Engineer: This site asks a binder to cover nonpolar patches on helices and strands while also satisfying the polar groups and acidic loops beside them. The target is a phage gp6-like head-tail connector protein from Sphingomonadaceae.

Its sequence is: MTLAEMRAIVGLDDTATDAQVVAAYAALVDDGPPADLPIVEPVTVEQVRLHCKIEEDEEDDLIAQKISAAREWVEDYTDRIVAQRTLVQHFRAWGTYLTLYSRPVVSLVSIAYDGADGPATISDAAYSIGPSPVRIYPPAGGWPALRPGGGVTVAYTAGYDAGEAPHAMVEAIIVLVGGMLDERAGAYDNAVRAAERLLVRLTQVAI

The starting minibinder, 67 residues long, is: SGYEEKFLKELYAALLENGLKSENAEGIVEESRKAFKMGNRQLAYYLAVRAMASLIAYNEEKEKEKQ

Predicted starting complex, target first:
């Protein structure tokens, strides 16, 4: 790679120094892209206000922060993505199939690989959507060859579309936020226990 | 934003003009553009940057084979 190629890649003109070009390129390649798309929460501030009988909107920013925290708690507790987002998973080799560990998978976006003839993508791999971890199978003709030290990068979306999250998850989030906002002793602990009861079917081990 | 879009176009140009097989370069650019059109601009950028990193490694291997 030449400095002229790096300069073109980072979109800097001749006023940028070679050091600035190299630094910009290194930051882009080494750190990877910026964070995922903004997350749409499965619960609205209005739903929480209604549940908690809050008449005023002065605490809406606090409620929004608590919704995000409660959603993260539910995601951790259920080992599922609730607020839909794009994920990237790296693999050192093809193997017999690729397994995506986040769930539920909504769609497969990209399979990119470090090919023996340079970088490439696959568009015709087979997979199925389901509650179990998704497996991606080779296309007809098998997996393409990787260069030595090369790997595979899969981009996909997981979670629920807006309005499609299980009612138990939505109710658990609302209950948790109510407990976080309640100043009485033991309110949050009671909310956690209620949320755990709501989520019991989503935490059971599949046989 | 505008910086991400301008930079993304420069990445596409670099991928298309570097001696990579046309079908591979076009496939990468097409997937990245699709992500961009769907509003996933961070993913569009990430796909192009990862491809460029792979191309750098590939080109280094090709230069060693000439020696």
């Amino acid at each position: 790679m030449t400095l002229a190629e790096m300069r073109a890649i980072v979109g800097l003109d001749d006023t940028a120094t070679d050091a600035q070009v190299v630094a910009a390129y290194a930051a882009l390649v080494d750190d990877g892209p910026p964070a995922d798309l903004p997350i749409v929460e499965p619960v609205t501030v209005e739903q929480v206000r209604l549940h908690c009988k809050i008449e005023e909107d002065e605490e809406d920013d606090l409620i929004a922060q608590k919704i995000s925290a409660a959603r993260e708690w539910v995601e951790d507790y259920t080992d599922r993505i609730v607020a839909q987002r794009t994920l990237v998973q790296h693999f050192r080799a093809w193997g017999t199939y690729l397994t995506l560990y986040s769930r539920p998978v909504v769609s497969l976006v990209s399979i990119a690989y470090d090919g023996a003839d340079g970088p490439a993508t696959i568009s015709d791999a087979a997979y199925s959507i389901g509650p179990s971890p998704v497996r991606i199978y080779p296309p007809a003709g098998g997996w393409p060859a990787l260069r030595p030290g090369g790997g595979v990068t899969v981009a996909y979306t997981a979670g629920y579309d807006a309005g499609e999250a299980p009612h138990a998850m939505v109710e658990a989030i609302i209950v948790l936020v109510g407990g976080m906002l309640d100043e009485r002793a033991g309110a949050y602990d009671n909310a956690v226990r209620a949320a755990e009861r709501l989520l019991v079917r989503l935490t059971q081990v599949a046989i | 934003s505008g910086y991400e879009e301008k930079f993304l176009k420069e990445l596409y140009a670099a991928l298309l003009e570097n001696g990579l097989k046309s079908e591979n370069a076009e496939g990468i650019v097409e997937e990245s553009r699709k992500a961009f059109k769907m509003g996933n601009r961070q993913l569009a950028y990430y796909l192009a940057v990862r491809a460029m990193a792979s191309l750098i490694a590939y080109n280094e291997e090709k230069e060693k084979e000439k020696q």

Analyst: Every structure and binding effect here is a computational prediction, not an experimental measurement.

Engineer: Binder N24, in helix 2, rests against target A120. Does N24Y make this a weaker binder?

Analyst: Yes, it is predicted to be much weaker, so the starting design stays. The candidate has no reliable placement on the target. A tyrosine ring may be too bulky beside that stretch of chain.

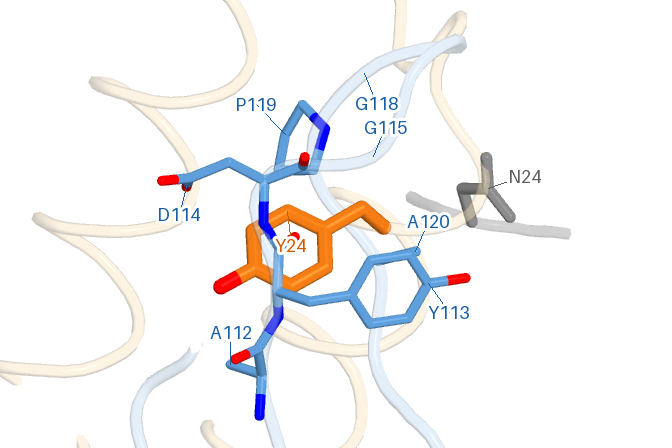
N24Y, overlaid on the earlier pose near target D114, P119 and A120, with the old side chain gray, the new one orange and target residues blue. Only one of the repeated predictions is pictured each time, with dashes for its possible hydrogen bonds; the discussion ignores those that don't recur across predictions.

Engineer: Binder E61, in helix 3, forms a salt bridge with target R147. Is E61D likely to hurt the interaction?

Analyst: No, it is predicted to help, and it joins the best design so far. The salt bridge survives. Binder N24 gains a hydrogen bond to the target's P119 backbone, and binder V49 and I56 meet target V22 and A23, though some contacts elsewhere go. The shorter acid may let the binder settle differently.

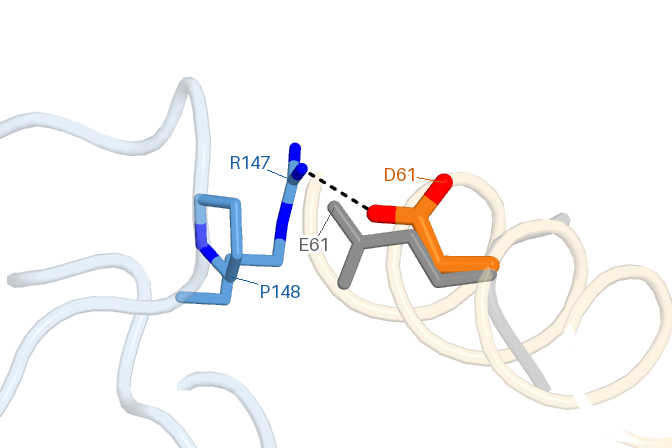
E61D beside target R147 and P148.

Engineer: Binder Y46, in helix 3, lies against target V29, G32, P33 and V88. Is Y46V an improvement or a regression?

Analyst: A large predicted regression, so tyrosine stays. No dependable bound arrangement emerges. Valine probably cannot fill the space the ring spans between loop and strand, and it is also less suited to a helix.

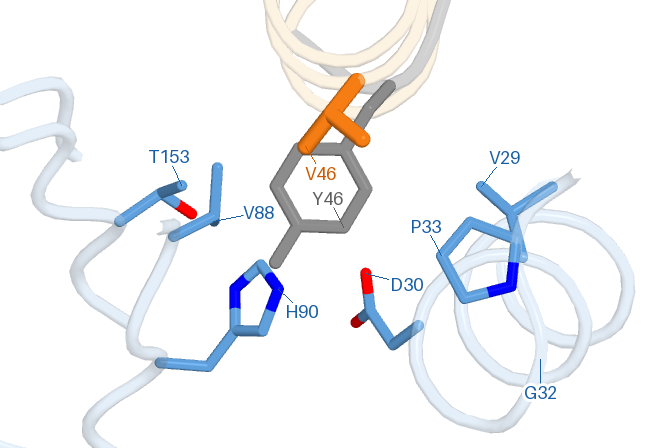
Y46V among target V29, G32, P33, V88 and H90.

Engineer: Binder G27, in helix 2, only grazes target T121. Would you keep G27L or drop it?

Analyst: Drop it; predicted binding suffers badly. Leucine makes hardly any contact with T121 either, and binder N24 loses its hydrogen bond to the target backbone. A few contacts appear elsewhere, but the extra bulk may shift the helix unfavorably.

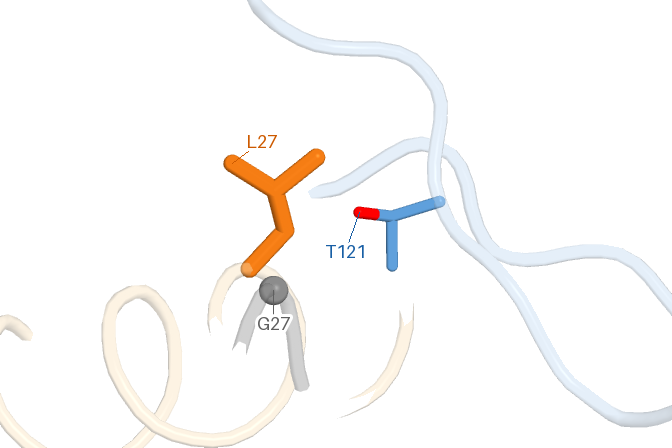
G27L next to target T121.

Engineer: Binder A53, in helix 3, just reaches target A26. Assess whether A53K damages binding.

Analyst: It doesn't; predicted binding improves, and the edit is carried forward. Lysine donates a hydrogen bond to the backbone of target V29. It probably suits this spot because the target helix ends here, offering carbonyl oxygens next to an acidic loop. Binder E31 also gains a hydrogen bond to the backbone of target I111.

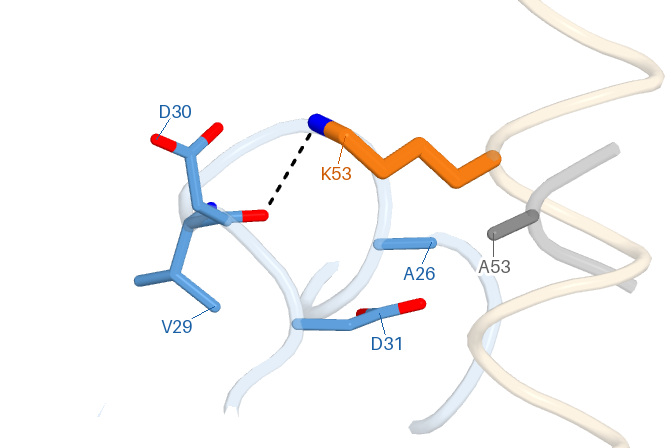
A53K with target A26, V29, D30 and D31.

Engineer: Besides that bond, binder E31 in helix 2 hydrogen-bonds to target S110 and touches T121. Does E31D weaken binding?

Analyst: Yes, greatly, according to the prediction, so glutamate stays. The candidate finds no convincing position on the target. Aspartate keeps the charge but is one methylene shorter, which suggests that these hydrogen bonds depend on reach.

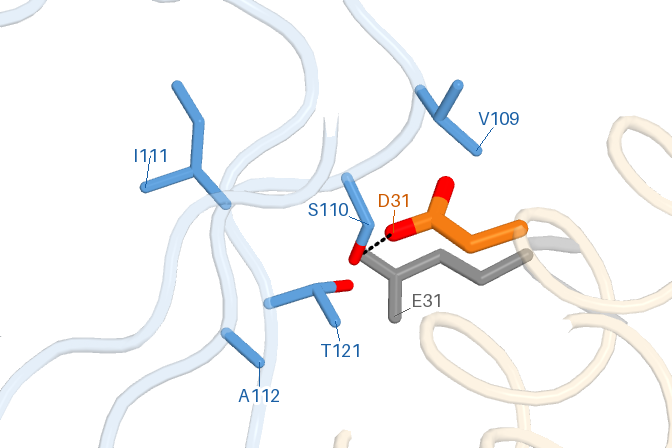
E31D facing target S110, I111 and T121.

Engineer: Binder L43, in helix 3, sits against target T86. Is L43F likely to hurt?

Analyst: No, predicted binding stays about the same, and leucine is retained. The ring adds target V88, V109 and A155 to its contacts, but binder E31, L47 and R50 each give up an interaction. The gains and losses may cancel.

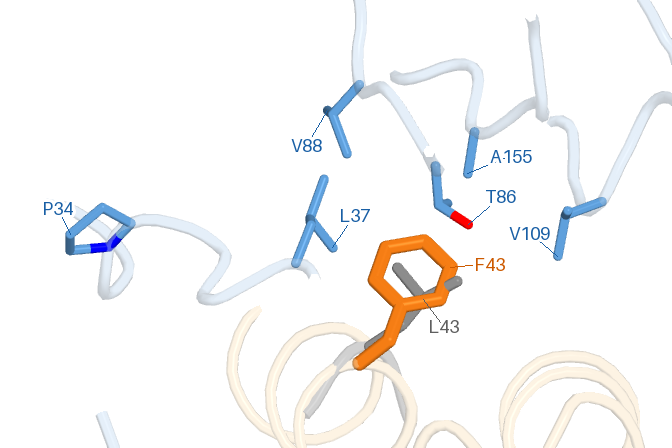
L43F among target T86, V88, V109 and A155.

Engineer: Binder V49, also in helix 3, touches target M6, V22, Y25 and A26. Is V49S an improvement or a regression?

Analyst: Neither; its computed binding is on par with the best design so far, which keeps valine. Serine still meets target Y25 and A26 but loses the other two, and binder K53 loses its bond to the target backbone. The contacts don't explain why this costs so little.

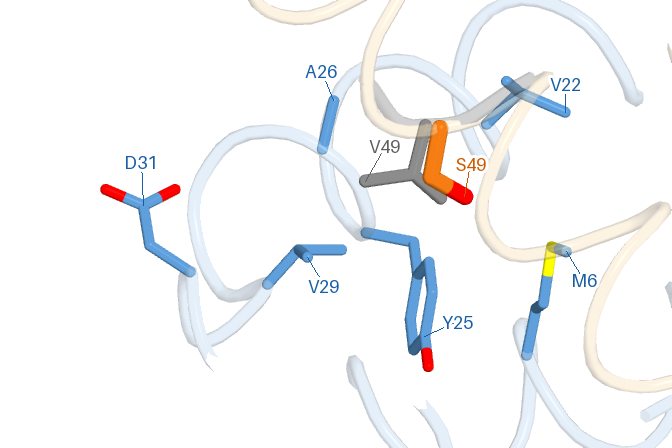
V49S near target M6, V22, Y25 and A26.

Engineer: Back at binder L43, which still touches target T86, would you keep L43K or drop it?

Analyst: Drop it; modelled binding falls sharply. Lysine also touches T86, and binder L47 parts from target S110, a small change for so large an effect. Since leucine and phenylalanine both serve, the likely cost is placing a charge against a largely nonpolar patch.

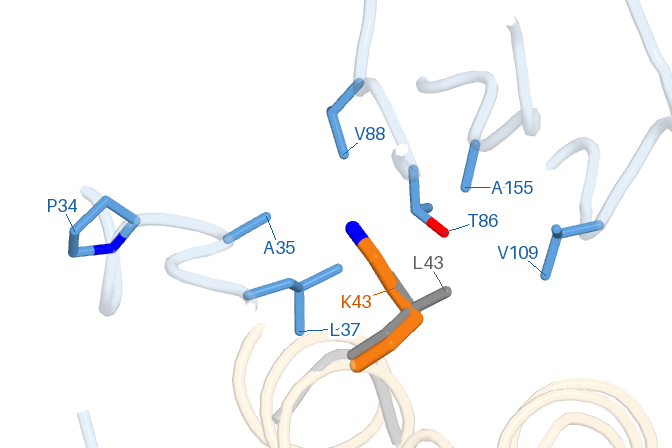
L43K with target L37, T86, V88 and V109.

Engineer: Binder E10, in helix 1, touches target T17 and lies close to the negative charge of target D18. Assess whether E10A damages binding.

Analyst: It doesn't; predicted binding improves, making this the best design so far. Alanine nestles against target L3 and D18, while binder K6 and A14 reach target L3 and V22. Removing the repulsion between acids, along with some bulk, probably lets helix 1 lie closer.

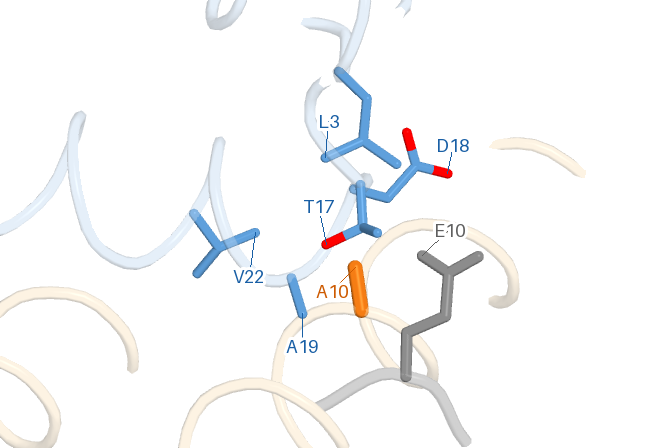
E10A beside target L3, T17 and D18.

Engineer: Binder K53 now hydrogen-bonds to the backbone of target A26 and V29 and touches D31. Does K53I make a weaker binder?

Analyst: Yes, a far weaker one in the prediction, so lysine stays. Isoleucine contacts target A26, but its side chain cannot donate hydrogen bonds. Binder K6 and A10 also lose contacts, suggesting that the effect spreads to helix 1.

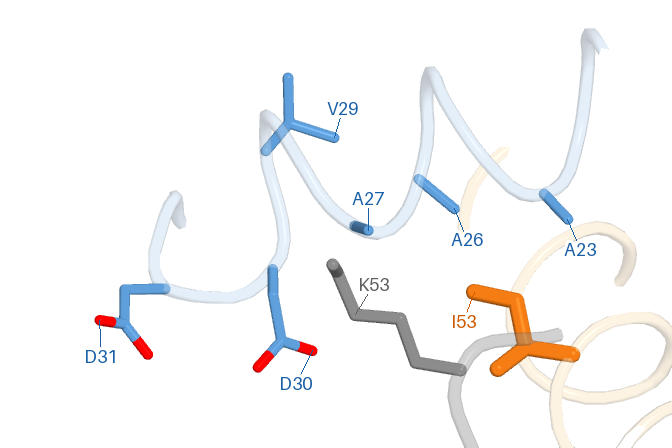
K53I near target A26, V29 and D31.

Engineer: Starting from the same lysine and its backbone bonds, is K53M likely to hurt?

Analyst: Yes, it is expected to hurt a great deal, and it is set aside. Methionine only brushes target A26, and helix 1 again loses contacts. It is long and flexible like lysine, so the charged amino group appears to be what matters.

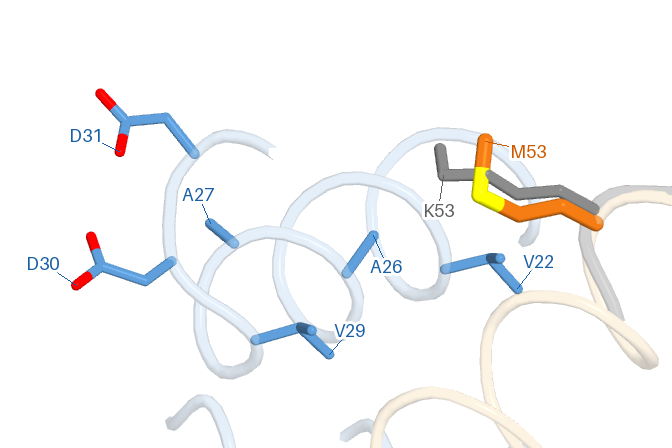
K53M alongside target A26, V29, D30 and D31.

Engineer: Binder F7, in helix 1, lies against target M6 and V22. Is F7M an improvement or a regression?

Analyst: A predicted regression, so phenylalanine remains. Methionine touches target I9 instead of those two. A broad, rigid ring probably fills this nonpolar patch better than a flexible chain.

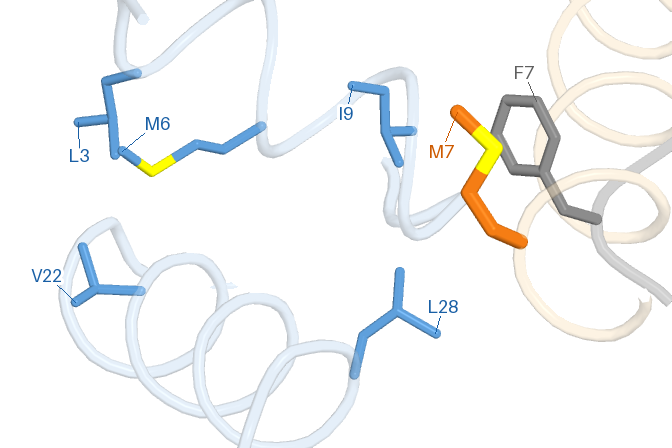
F7M among target M6, I9 and V22.

Engineer: Binder A57, in helix 3, has only glancing contact with target R147. Would you keep A57Q or drop it?

Analyst: Either way; predicted binding hardly shifts, and alanine stays. Glutamine engages R147 no more than alanine does, so this position seems to lie at the rim of the interface.

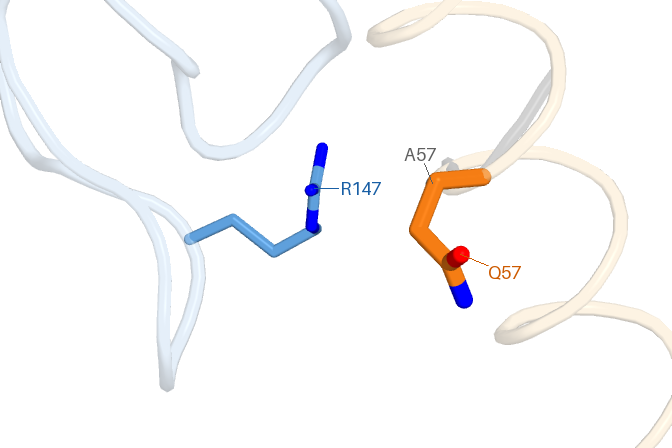
A57Q next to target R147.

Engineer: Binder N18, in helix 1, skims target A23. Assess whether N18I damages binding.

Analyst: It does; computed binding suffers, and asparagine stays. Isoleucine makes no consistent target contact. Binder A10 and L11 gain contact with target V22, while other interactions go, including binder E31's bond to the target backbone. An unpartnered nonpolar group may be unfavorable here, but the contacts give no clear cause.

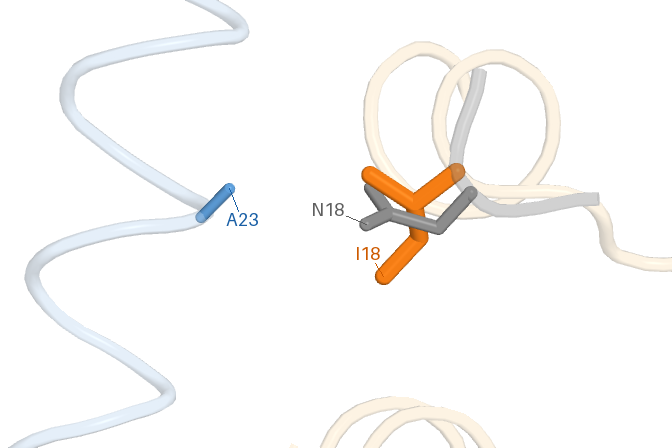
N18I near target A23.

Engineer: Which design comes out best overall?

Analyst: The one carrying E61D+A53K+E10A. It is predicted to bind far better than the start, with a confidently modelled interface.

Its sequence is: SGYEEKFLKALYAALLENGLKSENAEGIVEESRKAFKMGNRQLAYYLAVRAMKSLIAYNEDKEKEKQ

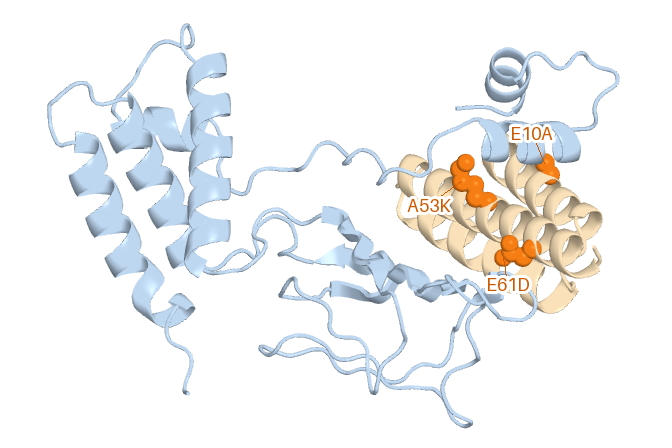
The whole final complex, with the target pale blue, the binder pale orange and the side chains of E61D+A53K+E10A as orange spheres.

Engineer: What does this target want from a binder?

Analyst: The predictions favor an interface centered on binder helix 3. It wants tyrosine at binder position 46, between the target's loop and strand, and lysine at 53, bonding to the backbone at the end of the target helix. Binder position 43 suits a nonpolar side chain, either leucine or phenylalanine, and 61 prefers aspartate to glutamate opposite target R147.

On binder helix 2, they favor glutamate's full reach at 31, asparagine over tyrosine at 24, and glycine over leucine at 27. On helix 1, they favor phenylalanine at 7 and a small, uncharged alanine at 10, facing target D18. Binder positions 49 and 57 tolerate the one alternative tried at each.

On the binder, the predictions argue against an acid at 10, a positive charge at 43, added bulk at 24 or 27, isoleucine at 18, a shorter acid at 31, losing the ring at 7 or 46, and trading the amino group at 53 for a nonpolar side chain.